# Side-chain requirements of a minibinder against a MaoC-like domain

The site on this MaoC-like domain-containing protein from Rhodobacterales posed a mixed chemical problem. A binder had to satisfy the backbone hydrogen-bonding groups of an exposed strand, cover nonpolar side chains on a neighbouring helix, and accommodate the charged residues around both.

Target sequence: MSFPDTIPPLSIRPGPETAEAYAALTQDWNPIHLDADFAAATPFGKPIAHGTMALNLLVEAVARAGFRIAELDIRFTAPTFVGQALTASARRREGAEYAVEVYADGETAVLTGTATLDMRGTGPDTAT

Starting minibinder, 63 residues: GIRVDITEIADAVEAESPEIDEAVIDRVLRRYFAKNGMAQVYEGSIEMAKFSREIMKRFLRER

This is the structural model for those sequences.
Amino acid sequence: MSFPDTIPPLSIRPGPETAEAYAALTQDWNPIHLDADFAAATPFGKPIAHGTMALNLLVEAVARAGFRIAELDIRFTAPTFVGQALTASARRREGAEYAVEVYADGETAVLTGTATLDMRGTGPDTAT
Amino acid sequence: GIRVDITEIADAVEAESPEIDEAVIDRVLRRYFAKNGMAQVYEGSIEMAKFSREIMKRFLRER
């Protein structure tokens, strides 16, 4: 297996039920993610998704392509509102280094940076 | 930005424990983020701390 020029994009749309499940998973019950009335009183105005949802989507996109992330250098660049579609993608810069990004609704970058990918152990002939 | 060498952390965890141990993972991650000037990433965010521990467990299982 060689490093592809691109990682196939992966999308999810985290709605309120997804935000609830993610709160249970992460034990982050901040009402900014879950309570519309609370969020309306904040500068955001509407519930925002947990910040690690975008990062988790990128990790999953890489995993589905048969790789894993050995090194990350990223920034969170905007909030994701609950209900927006997230799309994670990666493009190879050189060797195992990829430019990575997650966009909300195809318009707003919510995560950007680079990742160095590693081969996952596969098959008997590649036992590493 | 957040800059993480996942392999370096995994090596440190394995050096302290031959088995996957949540307490060891937490201690090593906390030390790594503090040493690299990112203590607030790990100690200041419950979700990032939990996510980091889950990613590390996954990485160690796949080695």
């Amino acid at each position: 297996m060689s490093f592809p020029d691109t990682i196939p994009p992966l999308s999810i749309r985290p709605g309120p039920e997804t935000a609830e499940a993610y709160a249970a998973l992460t034990q982050d019950w901040n009402p900014i993610h879950l309570d519309a009335d609370f969020a309306a009183a904040t500068p955001f105005g509407k519930p925002i998704a947990h910040g690690t949802m975008a990062l988790n989507l990128l990790v999953e996109a890489v995993a589905r392509a048969g790789f894993r992330i050995a090194e990350l250098d990223i920034r969170f660049t905007a909030p994701t509102f609950v209900g927006q579609a997230l799309t994670a993608s990666a493009r190879r810069r050189e060797g195992a280094e990829y430019a990575v990004e997650v966009y909300a609704d195809g318009e707003t970058a919510v995560l950007t940076g680079t990742a160095t990918l590693d081969m996952r152990g596969t098959g008997p002939d590649t036992a590493t | 930005g957040i800059r993480v060498d996942i392999t370096e952390i995994a090596d440190a965890v394995e050096a302290e424990s031959p088995e996957i141990d949540e307490a060891v993972i937490d201690r090593v991650l906390r030390r790594y983020f503090a040493k690299n000037g990112m203590a607030q990433v790990y100690e200041g965010s419950i979700e990032m701390a939990k996510f980091s521990r889950e990613i590390m467990k996954r990485f160690l299982r796949e080695r």

All structures and binding effects described here were predicted by computation, and none was measured experimentally.

In the starting model, the binder's first strand paired with the target strand around Leu72 and Ile74, while its fourth helix lay across target Thr52, Leu55, Asn56 and Val59. Each design was made from, and compared with, the best sequence so far, called the template. All changes refer to binder residues.

## 1. Positions 46 and 58

With p.Ile46Glu and p.Arg58Gln, the design was a far poorer predicted binder and was set aside. On the fourth helix, Ile46 had only grazed target Thr26, Gln27 and Asp28, while Arg58 had formed a salt bridge with target Glu60. The variant could not be placed reliably. A new carboxylate near Asp28 and a lost ion pair were both plausible causes.

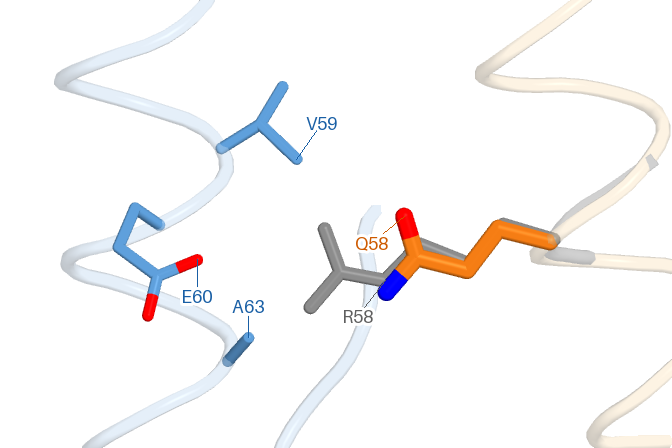
The p.Arg58Gln change overlaid on the template's pose, with the old side chain gray, the new one orange, and target Val59, Glu60 and Ala63 blue. The close-ups each come from a single predicted structure, whose polar contacts are dashed; the description keeps to bonds found in a majority of the models.

## 2. Positions 5 and 47

Predicted binding was greatly reduced by p.Asp5Ile with p.Glu47Gln. Both original carboxylates had sat near like charges, Asp5 by target Glu71 and Glu47 by target Asp28, although Glu47 had also hydrogen-bonded to target Gly51 and Thr52. Removing the two apparent repulsions yielded no dependable complex, and the contacts did not reveal why.

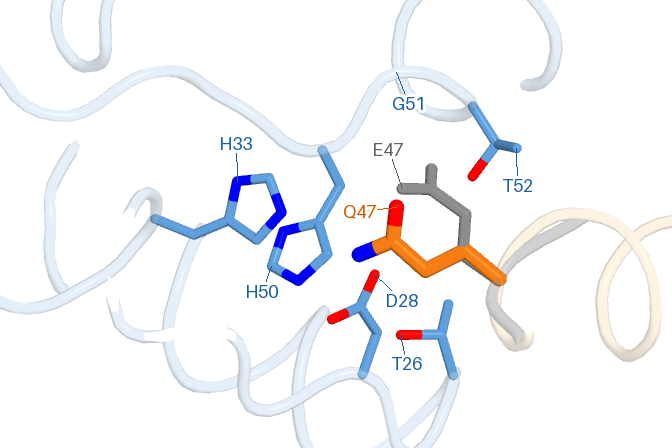
The p.Glu47Gln change on the template's pose, beside target Thr26, Asp28, His50, Gly51 and Thr52.

## 3. Positions 3 and 62

Combining p.Arg3Val with p.Glu62Asp gave a design that underperformed severely in silico. Arg3, on the binder's strand, had formed salt bridges with target Glu71 and Asp73, and Glu62 had paired with target Arg120. Valine carries no charge and aspartate has a shorter reach, so either change may have mattered, but the new binding mode was too uncertain to tell.

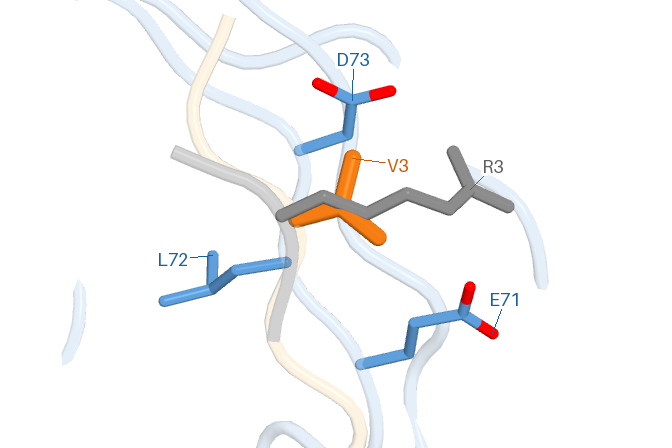
The p.Arg3Val change superimposed on the template's pose, opposite target Glu71, Leu72 and Asp73.

## 4. Position 3

On its own, p.Arg3Gly made predicted binding much weaker. No trustworthy arrangement remained. Glycine could not replace the salt bridges to target Glu71 and Asp73, and its flexibility may also have loosened the binder's strand.

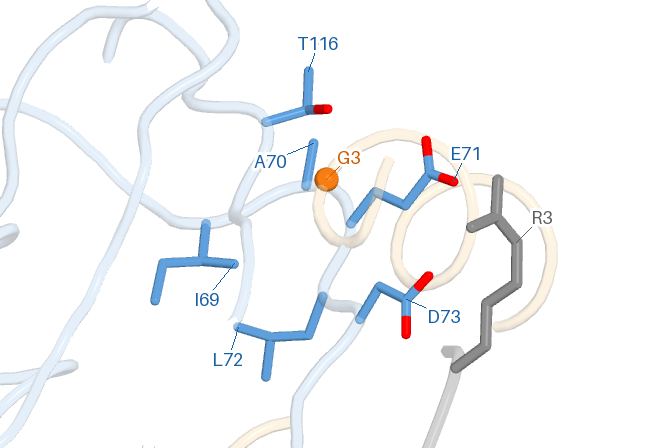
The p.Arg3Gly change on the template's pose, with target Ile69 through Asp73 and Thr116.

## 5. Positions 46 and 58

The pair p.Ile46Leu and p.Arg58Ser produced a much poorer predicted binder, whose placement was unresolved. Leucine was a conservative replacement at a marginal contact, so suspicion fell on losing the salt bridge to target Glu60, as in design 1. Arg58 was never changed alone, however.

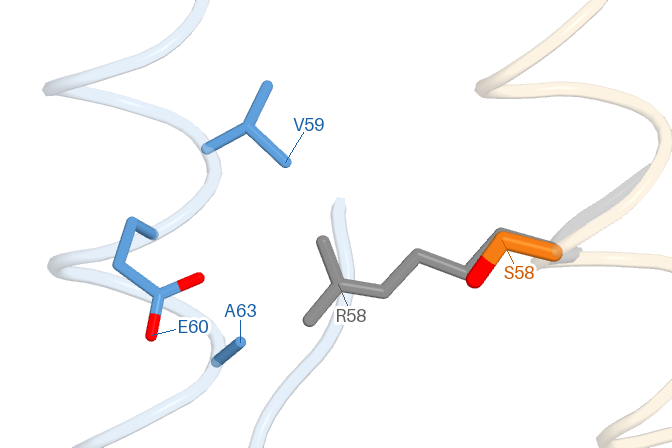
The p.Arg58Ser change laid onto the template's pose near target Val59, Glu60 and Ala63.

## 6. Position 2

After p.Ile2Arg, predicted binding was sharply reduced. Ile2 had shared a backbone hydrogen bond with target Ile74 and rested against target Phe76. The variant gave no credible complex, perhaps because a long, charged side chain suited this nonpolar contact less well than a β-branched, strand-favouring one.

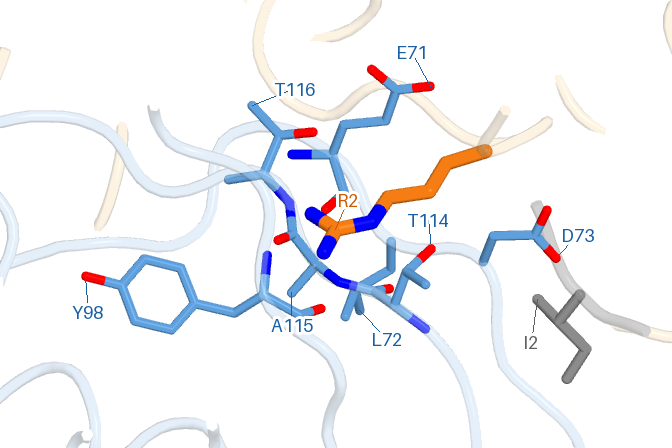
The p.Ile2Arg change on the template's pose, with target Glu71, Leu72, Asp73, Tyr98 and Thr114.

## 7. Positions 3 and 4

A design carrying p.Arg3Lys and p.Val4Phe underperformed by a wide margin in silico. Val4 had paired through its backbone with target Leu72, next to the salt bridges of Arg3. Keeping a positive charge did not preserve a well-defined complex, and either lysine's different geometry or the bulky ring could have been responsible.

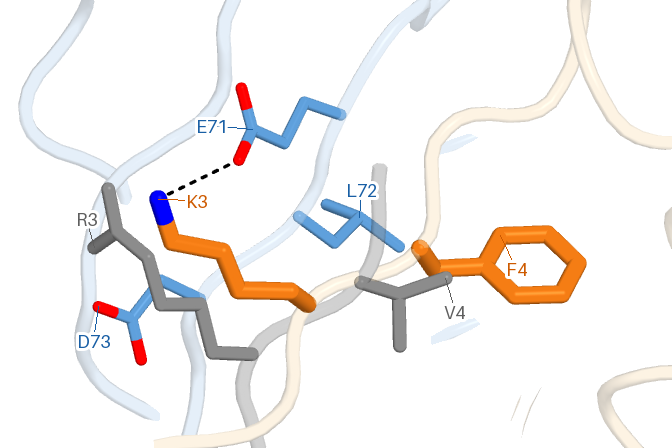
The p.Val4Phe and p.Arg3Lys changes beside target Glu71, Leu72 and Asp73.

## 8. Positions 2 and 47

Predicted binding was far weaker with p.Ile2Met and p.Glu47Asn, and no new contacts could be assigned. Methionine gave up β-branching beside target Phe76, while asparagine may have been too short to reproduce the hydrogen bonds to target Gly51 and Thr52. Their effects were not separable.

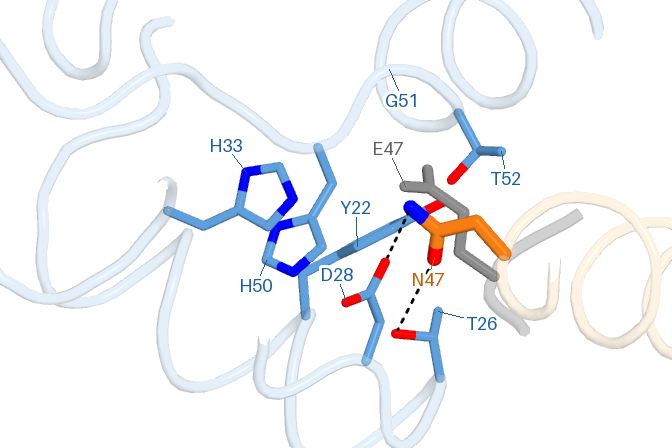
The p.Glu47Asn change among target Thr26, Asp28, His50, Gly51 and Thr52.

## 9. Positions 2 and 51

Together, p.Ile2Arg and p.Phe51Gln made a far poorer predicted binder with no settled orientation. Phe51 had covered target Thr52, Leu55 and Asn56, and glutamine offered less nonpolar surface. Because p.Ile2Arg had already been damaging alone, this design said little about position 51.

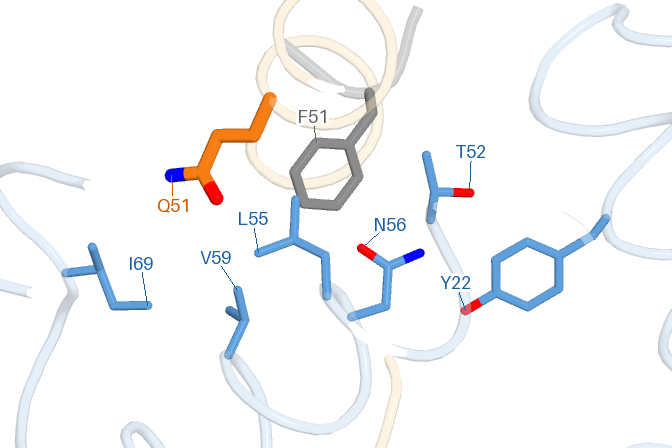
The p.Phe51Gln change facing target Thr52, Leu55, Asn56 and Val59.

## 10. Position 4

The single change p.Val4Tyr greatly reduced predicted binding, so the starting sequence remained the template. The backbone hydrogen bond to target Leu72 could no longer be located with confidence. Taken with design 7, this suggested that the paired strand tolerated compact valine better than an aromatic ring.

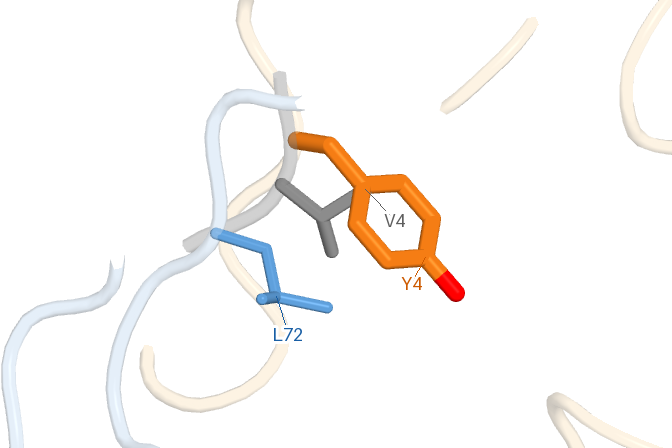
The p.Val4Tyr change overlaid on the template's pose next to target Leu72.

## 11. Position 47

Predicted binding was improved by p.Glu47Ser, which entered the template. Glutamate had hydrogen-bonded to target Gly51 and Thr52 but held its charge near target Asp28. Serine surrendered those bonds and instead bonded to Asp28 through both side chain and backbone, while binder Ile46 settled against the same residue.

Exchanging repulsion for hydrogen bonding probably helped. Small size may also have mattered, since the neutral amides in designs 2 and 8 had fared badly, albeit alongside other changes.

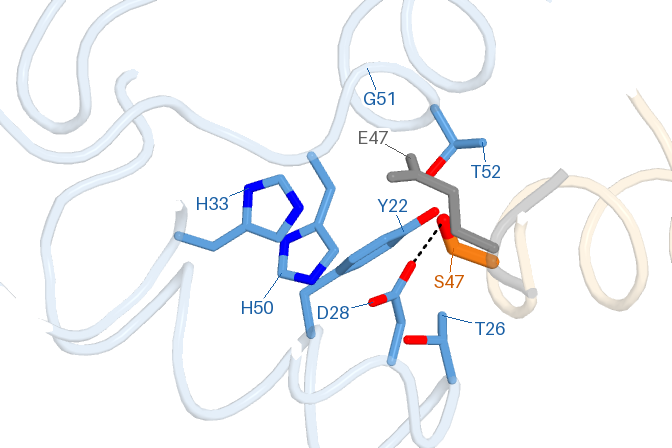
The p.Glu47Ser change with target Thr26, Asp28, His50, Gly51 and Thr52.

## 12. Position 55

The p.Ile55Tyr design was a far better predicted binder and became the template. Isoleucine had touched only target Val59. Tyrosine kept that contact, reached target Ile69 and hydrogen-bonded to its backbone. Elsewhere, binder Phe59 gained contact with target Ala70, and binder Arg63 no longer lay near the like charge of target Arg68. The ring plausibly bridged the target's helix and strand, with its hydroxyl satisfying an exposed backbone group.

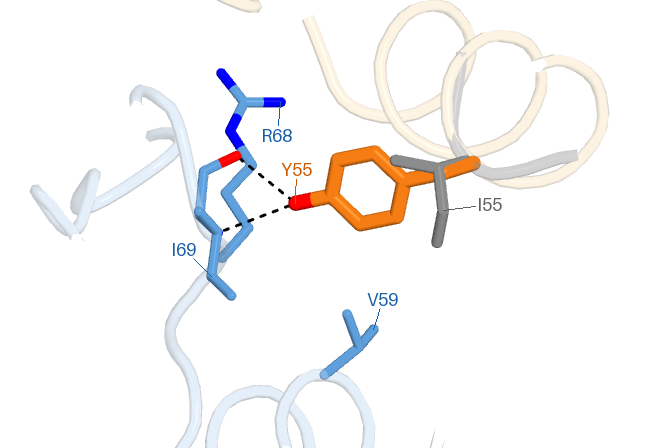
The p.Ile55Tyr change against target Val59, Arg68 and Ile69.

## 13. Position 50

With p.Lys50Met, predicted binding was essentially unchanged, and the template was retained. Lys50 had hydrogen-bonded to the backbone of target Leu25 and leaned on target Thr26. Methionine kept only the latter contact, while binder Glu62 gained one with target Gly121. The lysine's hydrogen bond appeared dispensable.

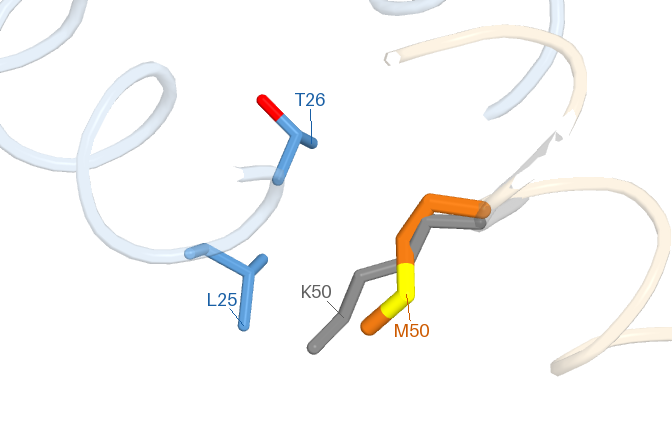
The p.Lys50Met change beside target Leu25 and Thr26.

## 14. Positions 47 and 62

Introducing p.Ser47Asn and p.Glu62Leu made predicted binding much weaker, and neither was kept. Asparagine still hydrogen-bonded to target Asp28, and also to Thr26, but lacked serine's backbone bond. Leucine lay against target Arg68 and Arg120, where glutamate had made a backbone hydrogen bond and a salt bridge, respectively. Binder Tyr55 also lost its packing against target Ile69. Either extra bulk at position 47 or the lost ion pair might have disturbed the helix.

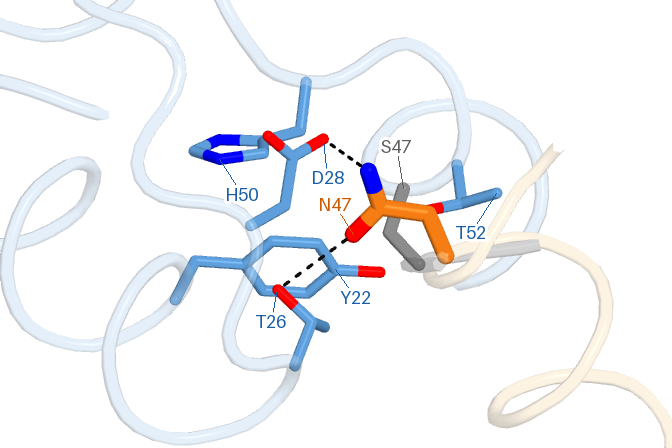
The p.Ser47Asn change among target Thr26, Asp28, His50 and Thr52.

## 15. Positions 6 and 50

The design with p.Ile6Phe and p.Lys50Ala outperformed the template in silico, and both changes were carried forward. At the start of the first helix, Phe6 preserved the contacts with target Ile69 and Ala70, including the backbone hydrogen bond, and extended to target Leu72. Ala50 still touched target Thr26 but made no bond to Leu25.

Binder Thr7 lost its backbone bond to target Ala70, while Ser47 shifted from target Thr26 to Thr52 and lost its backbone bond to Asp28. Added nonpolar burial by Phe6 could have outweighed these losses, although neither change was tested alone.

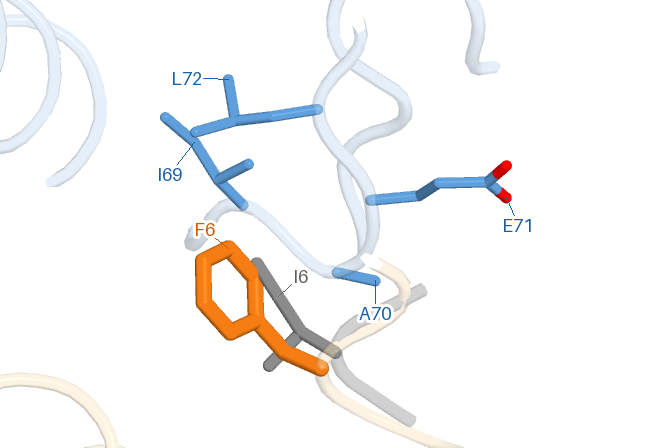
The p.Ile6Phe change alongside target Ile69, Ala70, Glu71 and Leu72.

## 16. Position 7

Predicted binding stayed about the same after p.Thr7Phe, which was not adopted. Threonine had scarcely reached target Ala70, whereas phenylalanine lay against both Ala70 and Asp118, and binder Ser47 regained contact with target Thr26. A ring beside a carboxylate may have offered little useful burial.

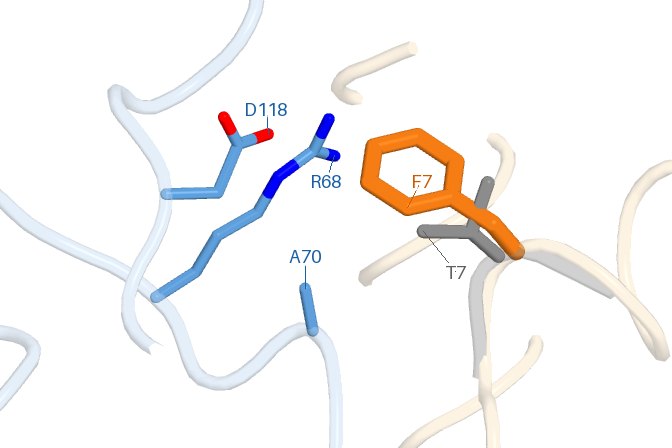
The p.Thr7Phe change near target Arg68, Ala70 and Asp118.

## What the predictions favoured

Design 15 ranked highest and was a far better predicted binder than the start, with a confidently modelled interface. It carried p.Ile6Phe, p.Glu47Ser, p.Lys50Ala and p.Ile55Tyr.

Final sequence: GIRVDFTEIADAVEAESPEIDEAVIDRVLRRYFAKNGMAQVYEGSISMAAFSREYMKRFLRER

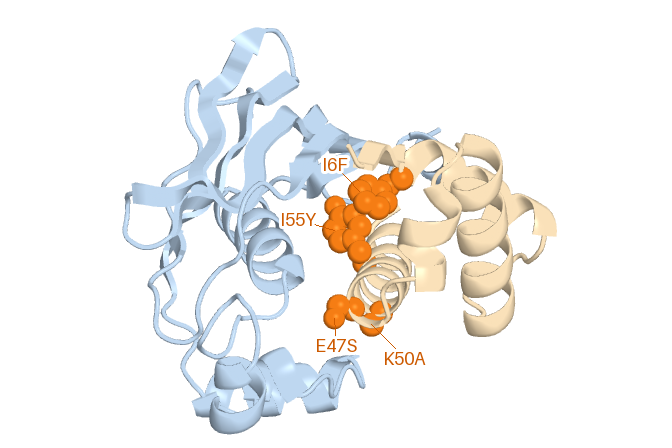
The whole final complex, with the target pale blue, the binder pale orange, and side chains differing from the start as orange spheres.

Along the target's strand, the predictions favoured backbone pairing supported by β-branched residues at binder positions 2 and 4, arginine at 3 opposite target Asp73, and a large nonpolar residue at 6. On the fourth helix, the clearest preferences were a small hydrogen-bonding serine at 47, facing target Asp28, and tyrosine at 55, reaching target Val59 and Ile69. Binder Met48, Phe51 and Phe59 supplied further packing, although their individual contributions were not isolated. Positions 7 and 50 appeared tolerant.

The predictions argued against arginine at 2, glycine at 3, aromatic bulk at 4 and a carboxylate at 47. Amides at 47 and replacements of Arg58 or Glu62 also warranted caution, on the weaker evidence of paired changes.